Sequence changes in a minibinder against a Streptomyces type III effector protein

The target is a type III effector protein from Streptomyces, or possibly one domain of it.

Target sequence: MTRPEALAAVLTDLRAHQVDPGPDGFFTALRHIDLLGHLALRFTADAHHLLSEEIPTTNPAQDALRSSRAAATIGRALAHYTQALPALTKVSDPASRTTINAQLEAIPHHSALRRHLDAAQRTLDEARIELTGAVPPLPTRKASADAKPPATPRPLHRRGL

Starting binder sequence: SNYDFSKGAGEPFPAEFVIDYLEDFAEENPDNPKLVEGIEQAVDALEGGIVSSDADIKKFAYALVKYLGLSDDDFEDMVEDVRRKARQ

In silico complex, binder last:
């Protein structure tokens, strides 16, 4: 299985298995962290192997750099997964579901969980593109507008005074 | 402060219809960025399964409307919208 195919398979698994609140969600998160960790180790090993080849018909230093950059990008996706774990812990606590006030207070943690997991998948798509050497056509594609930071959660401002 | 949840007990109240209503509400109020962000976070939570039974979803939706600073009339609009979609 090629490096792009291996990454695509991991992405497919991430998309097929949601990290939901609770013990099953922790198991899914553990599985995904394990898959990402193994993928990063493989891409690091591939970079080492590419630098050990004697006479390539391609540019082995450039290919090793591509594999190393993909490993680093996978590391950023892994960081998103681990940054989601405090939020997952909070939403998985049964006390967060016992009263409506506790559920309302958990809303930002549910949002943080989902946003980190989505960012992990977007980051892995970056790594997939890096591995294929896919180059967008010469700048005929408009660059995406920078994502603005989300607004802070609304306080009790509406009737504050 | 005490909504009568016994009215309409047993009627469907799926999270997906609540999400649709909230997203439409945010789109119609783009000049209130704090409300839009609060709705976006609440939609994330509903999609993540913060509540699961229809009775729990309805109670949560009422509390959410109040948490977002919206009125009882806004909640009644949501309830009517959910009813229309459930009849389709």
């Amino acid at each position: 299985m090629t490096r792009p195919e291996a990454l695509a398979a991991v992405l497919t698994d991430l998309r097929a298995h949601q990290v939901d609140p609770g013990p099953d969600g922790f198991f899914t998160a553990l599985r995904h962290i394990d898959l990402l960790g193994h993928l990063a180790l493989r891409f690091t090993a591939d970079a080492h192997h590419l630098l050990s080849e004697e006479i390539p018909t391609t540019n082995p230093a450039q290919d090793a750099l591509r594999s190393s950059r993909a490993a680093a990008t996978i590391g950023r996706a892994l960081a998103h997964y681990t940054q989601a774990l405090p939020a997952l812990t909070k939403v998985s606590d049964p006390a967060s579901r016992t009263t409506i006030n506790a559920q309302l207070e958990a809303i930002p943690h549910h949002s943080a969980l989902r946003r980190h997991l989505d960012a992990a998948q977007r980051t892995l798509d970056e790594a997939r593109i890096e591995l294929t050497g896919a180059v967008p056509p010469l700048p005929t594609r408009k660059a995406s507008a920078d994502a603005k930071p989300p607004a802070t959660p609304r306080p009790l401002h509406r009737r504050g005074l | 402060s005490n909504y009568d949840f016994s009215k309409g007990a047993g009627e469907p109240f799926p999270a997906e219809f609540v999400i649709d209503y909230l997203e439409d509400f945010a789109e119609e109020n783009p000049d209130n960025p704090k409300l839009v962000e609060g709705i976006e976070q609440a939609v994330d939570a509903l999609e993540g399964g913060i509540v699961s039974s229809d009775a729990d979803i309805k109670k949560f939706a009422y509390a959410l409307v109040k948490y977002l600073g919206l009125s009882d009339d806004d909640f009644e609009d949501m309830v009517e919208d959910v009813r229309r979609k459930a009849r389709q």

Every structure and every effect on binding described here is predicted by computation, and none is measured.

1. The pair E37V and D44Q is worth a look, because it greatly impairs predicted binding relative to the starting design, the first incumbent. Binder E37 and D44, on helix 2, both form salt bridges with target R115. D44 also hydrogen-bonds to target S111 and rests against S111 and R114. The mutant has no reliable pose. Removing negative charge beside these arginines is a plausible cause, though neither change is tested alone. The starting design stays.

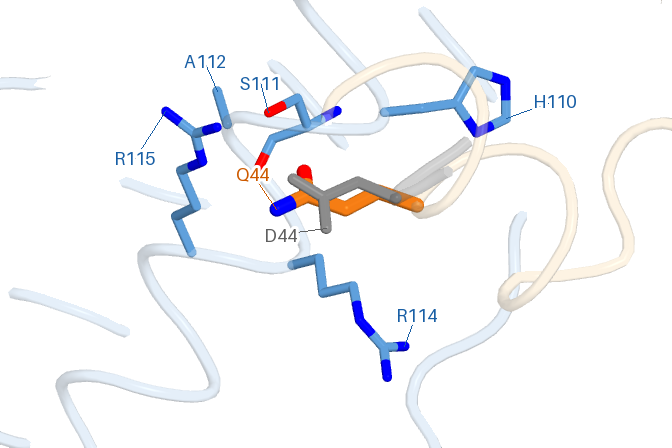
Binder D44Q overlaid on the earlier pose near target H110, S111, R114 and R115, with the old side chain gray, the new one orange and target residues blue. Throughout, dashed lines are the polar contacts of just the one model drawn; the text counts only contacts that most of the models share.

2. In terms of predicted binding, L64V is a large step backward from the incumbent. Binder L64, on helix 3, only grazes target L104 and I107, yet with valine the binder cannot be placed with confidence. Valine is shorter and, being branched at the beta carbon, less suited to a helix, so it may disturb the packing behind this hydrophobic contact. L64 is kept.

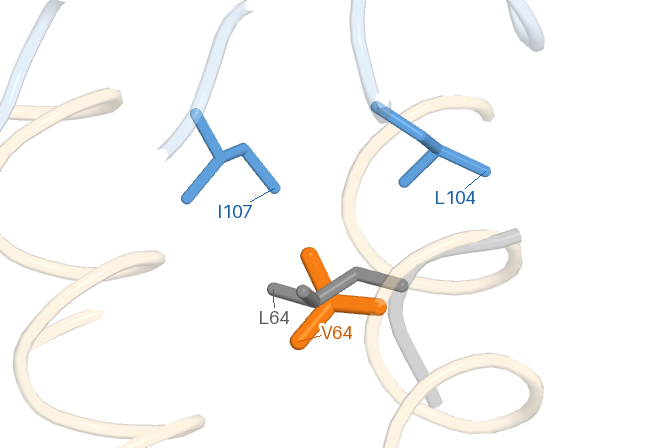
Binder L64V overlaid on the earlier pose, with target L104 and I107.

3. V51A may render the binder more potent at binding the target, as it is predicted to do better than the incumbent. This binder loop position brushes target Q103 both before and after. The pose shifts, and the salt bridges from binder E37 to target R115 and from binder E47 to target R114 disappear. The contacts do not explain the gain, but they suggest that those bridges are dispensable. V51A is carried forward.

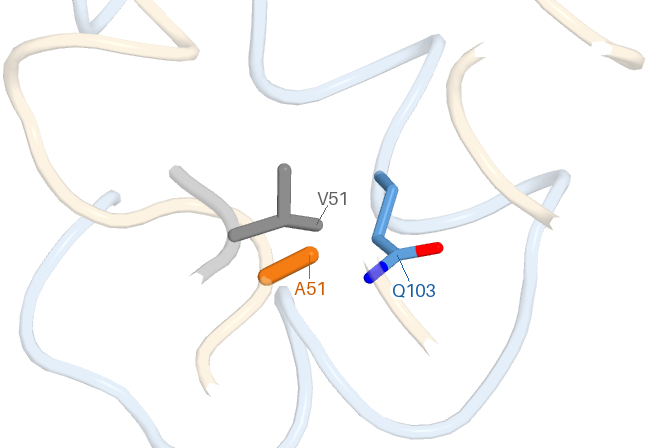
Binder V51A beside target Q103.

4. Carrying F25K, the binder is greatly improved in predicted binding relative to the incumbent. Position 25 lies on binder helix 1, and neither phenylalanine nor lysine keeps a lasting contact with the target, so the interface offers no direct explanation. Exchanging an aromatic ring for a flexible, charged side chain might act through the binder's own fold or surface. F25K joins V51A in the incumbent.

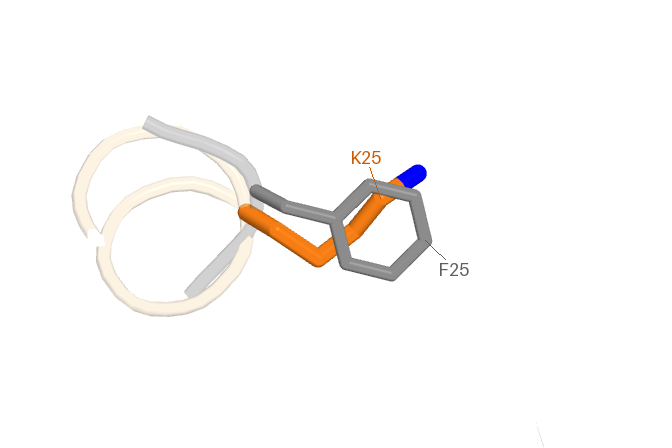
Binder F25K, with no target residue near enough to be drawn.

5. For the modelled complex, A45G with A63Q is a strongly affinity-reducing combination. Binder A45, on helix 2, sits against target I107 and H110, while binder A63, on helix 3, lightly touches target I100 and L104. No dependable pose emerges for the mutant. Glycine removes a packing methyl group and may loosen the helix, and glutamine brings polar bulk to a hydrophobic patch. Either could be responsible, and both are dropped.

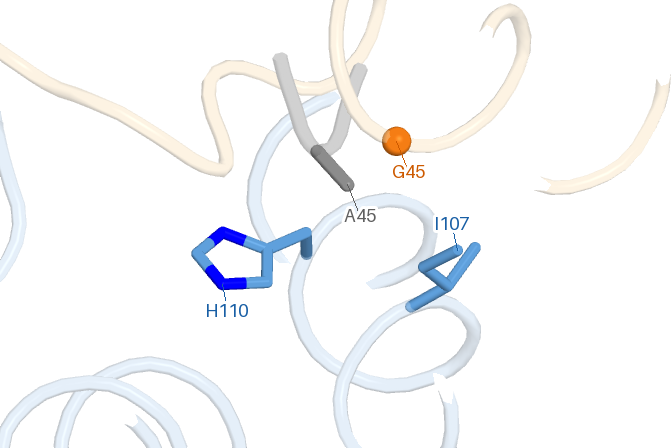
Binder A45G with target I107 and H110.

6. A45L deserves a look, because it sharply weakens computed binding. The methyl group of binder A45 fits against target I107 and H110, whereas the leucine mutant has no well-defined placement. Leucine is chemically a good partner for isoleucine, so the likely problem is size: the helices seem to approach too closely here to admit it. The incumbent stands.

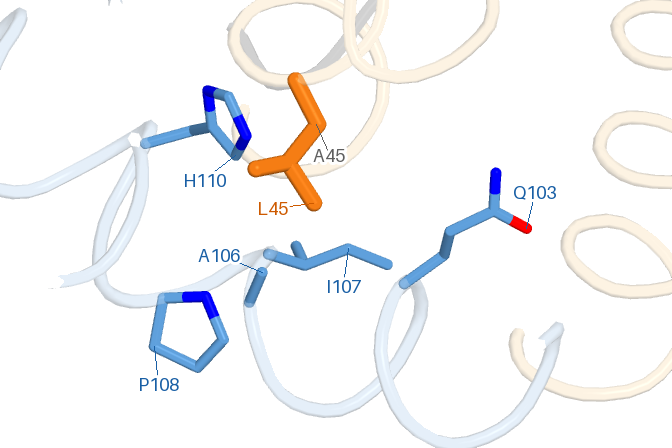
Binder A45L overlaid on the earlier pose, with target Q103, A106, I107, P108 and H110.

7. As far as predicted binding goes, F60V is a major setback from the incumbent. The ring of binder F60, on helix 3, lies against target Q103 and I107. Valine makes only glancing contact with target I100 and Q103 and no longer reaches I107. This suggests that a large side chain is needed to span the gap to the target helix. F60 stays.

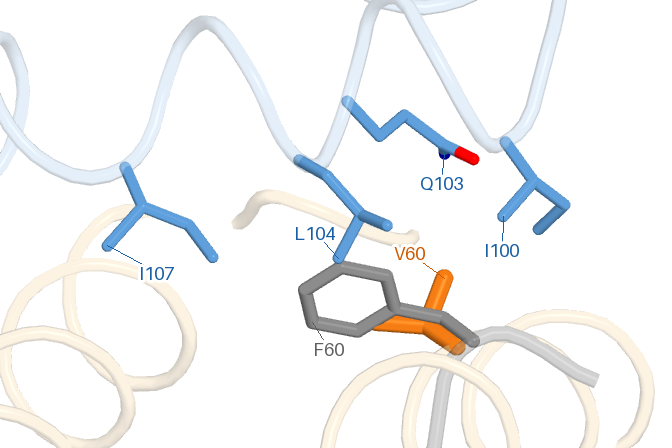
Binder F60V with target I100, Q103, L104 and I107.

8. A42W is predicted to render the binder far less potent than the incumbent at binding the target. Binder A42, on helix 2, just reaches target I107, and with tryptophan the model settles on no trustworthy pose. A light contact need not mean spare room, and the indole ring probably crowds either the interface or the binder's own helices. The change is set aside.

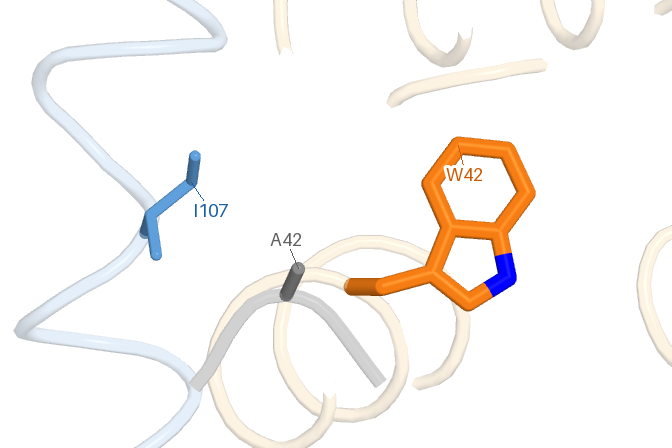
Binder A42W overlaid on the earlier pose, with target I107.

9. Carrying F60S, the binder is severely impaired in modelled binding relative to the incumbent. Where binder F60 meets target Q103 and I107, serine lies against target N101 and L104 and hydrogen-bonds to target E105, in a different pose. The new polar contact apparently cannot replace the broad surface of the ring, in line with the valine result. F60 is again retained.

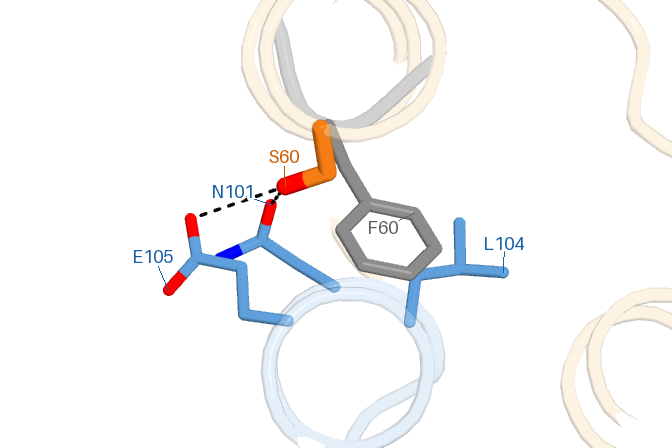
Binder F60S, the old binder overlaid on the new pose, with target N101, L104 and E105.

10. In the complex, A42L with D44E is expected to be a strongly affinity-reducing pair. Binder A42 skims target I107, while binder D44 hydrogen-bonds to target S111 and nestles against target H110, S111 and R114. The mutant yields no reliable pose. Glutamate preserves the charge, but both changes lengthen a side chain, so crowding or a misplaced carboxylate could explain the loss. Their effects cannot be separated, and neither is kept.

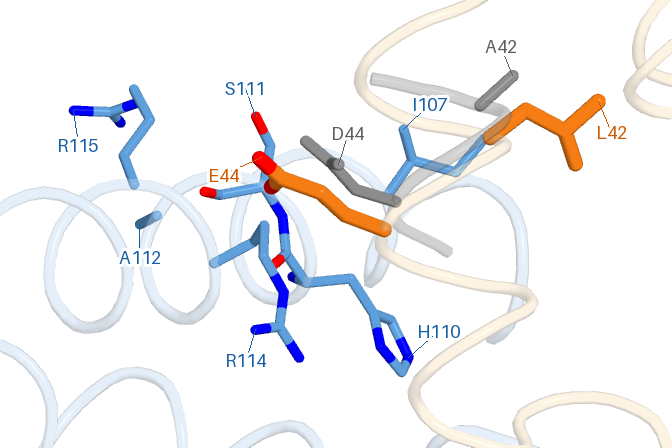
Binder D44E and A42L overlaid on the earlier pose, near target I107, H110, S111, R114 and R115.

11. A45N merits attention, because it greatly impairs predicted binding. The contact of binder A45 with target I107 and H110 gives way to an uncertain pose. Asparagine is larger than alanine, polar, and a poorer helix former. Taken with leucine and, less directly, glycine, it points to a space that suits a methyl group and little else. Alanine remains.

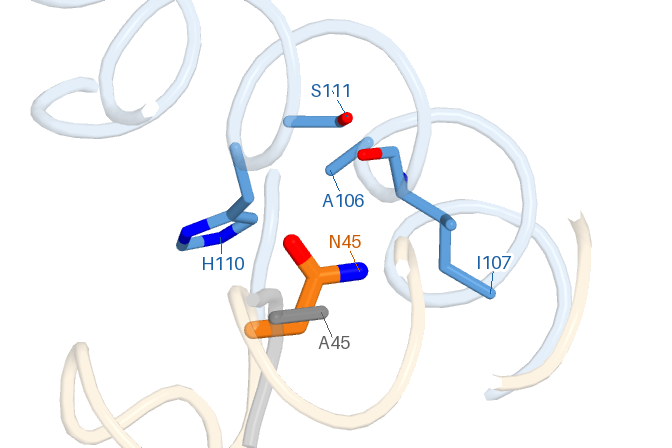
Binder A45N overlaid on the earlier pose, with target A106, I107, H110 and S111.

12. In terms of computed binding, E40S with G48F is an improvement over the incumbent. Both lie on binder helix 2, and position 40 has no persistent target contact before or after. Binder G48 only grazes target P21 and H110, whereas F48 presses against target P21, H110, L113 and R114. The ring plausibly fills a hollow between a target loop and helix, although no mutant separates its effect from that of E40S. Both changes are carried forward.

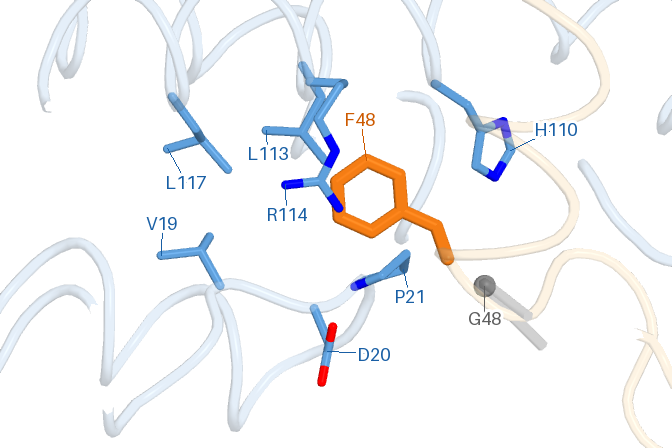
Binder G48F with target V19, D20, P21, H110, L113, R114 and L117.

13. Q41L may, by prediction, leave the binder much less potent at binding the target than the new incumbent. Binder Q41, on helix 2, rests on target S111, and the leucine mutant cannot be positioned reliably. A slender side chain with a polar tip probably suits the surroundings of that serine better than a branched hydrocarbon does. Q41 is kept.

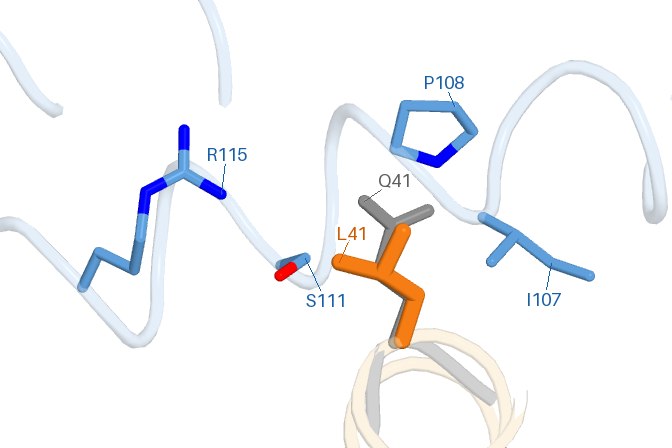
Binder Q41L overlaid on the earlier pose, with target I107, P108, S111 and R115.

14. Carrying A45L, now alongside S40 and F48, the binder is heavily impaired in predicted binding relative to the incumbent. Binder A45 still meets target I107 and H110, and leucine again leaves the pose unresolved. The added contacts of binder F48 evidently do not offset the presumed crowding a helical turn away. The incumbent is unchanged.

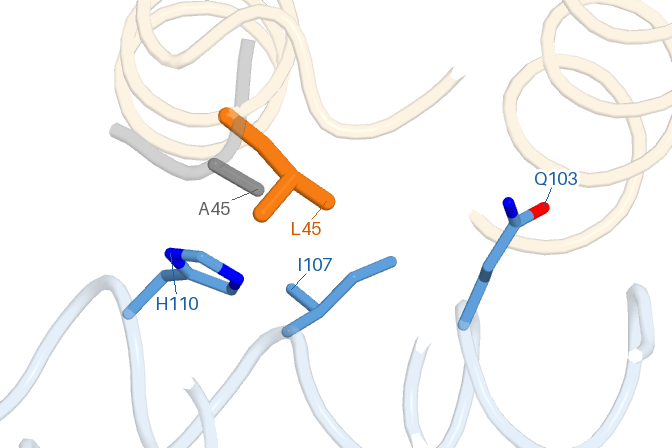
Binder A45L with target Q103, I107 and H110.

15. For the modelled complex, D54S with Y67K is roughly affinity-neutral. Both sit on binder helix 3, where position 54 makes no lasting target contact in either form. Binder Y67 lies against target L104 and I107. Lysine keeps only the L104 contact, and binder A63 now also packs against L104. The lysine's hydrocarbon stem and this added contact may compensate for the missing ring. With no clear gain, neither change is adopted.

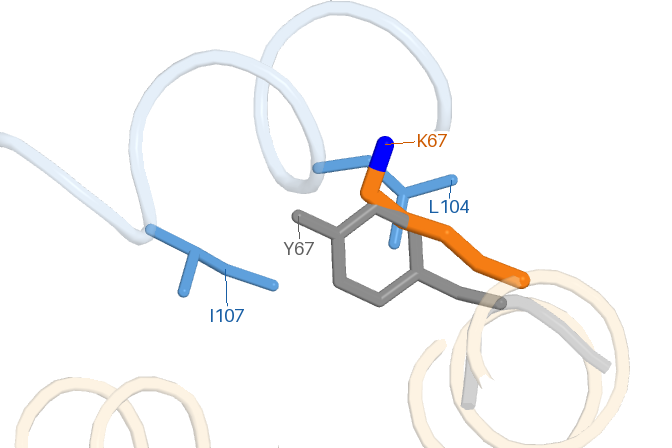
Binder Y67K with target L104 and I107.

16. Q41T is worth noting, because it greatly weakens predicted binding. Binder Q41 contacts target S111, while threonine contacts both H110 and S111 in a shifted pose. Binder S40 now meets target R114, and binder F48 reaches target D20. Binder D44 gains a salt bridge with target R114, but loses its hydrogen bond to S111 and its packing against S111 and R114. The new contacts seem not to repay that loss. As with leucine, a shorter, branched side chain appears to be a poor substitute for glutamine, which stays.

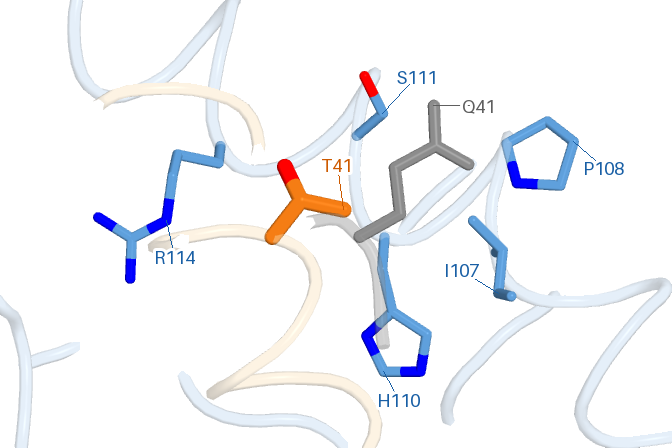
Binder Q41T with target I107, P108, H110, S111 and R114.

The best design overall is mutant 12, which carries F25K, E40S, G48F and V51A. Its predicted binding is far better than that of the start, and its interface is modelled with confidence.

Final binder sequence: SNYDFSKGAGEPFPAEFVIDYLEDKAEENPDNPKLVEGISQAVDALEFGIASSDADIKKFAYALVKYLGLSDDDFEDMVEDVRRKARQ

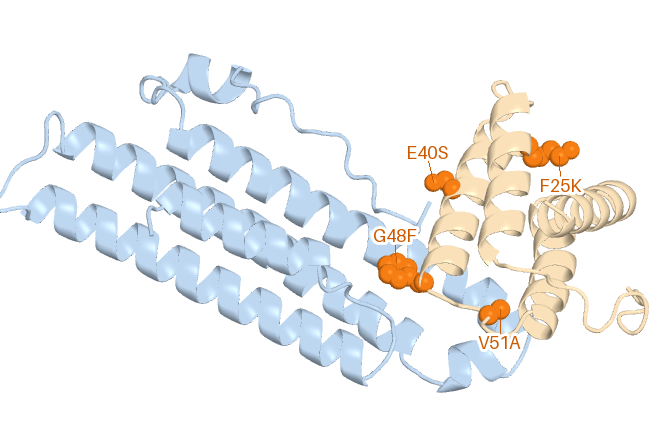
The whole final complex, with the target pale blue, the binder pale orange and the side chains that differ from the start as orange spheres.

The predictions favor a binder that lays helices 2 and 3 against the target surface running from Q103 to R114. On binder helix 2, they favor glutamine at 41 and aspartate at 44 around target S111, and alanine at 45 against target I107 and H110. Phenylalanine at binder 48, tested only together with E40S, extends the interface to target P21 and L113. In the following loop, the backbones of binder G49 and I50 hydrogen-bond to target R97 and Q103, respectively, and I50 rests against target Q103 and H110. On helix 3, the predictions favor an aromatic ring at 60 over target Q103 and I107, with leucine at 64 nearby. Binder position 67, facing target L104, appears more tolerant. Binder K25 and A51 are also favored, for reasons the contacts do not reveal.

The predictions disfavor added bulk at binder positions 42 and 45, smaller side chains at 60 and 64, and leucine or threonine at 41. Replacing binder D44 also looks risky, although it is changed only in pairs. Overall, they favor a close fit around target I107, H110 and S111 over salt bridges to the nearby arginines, which the final interface does without.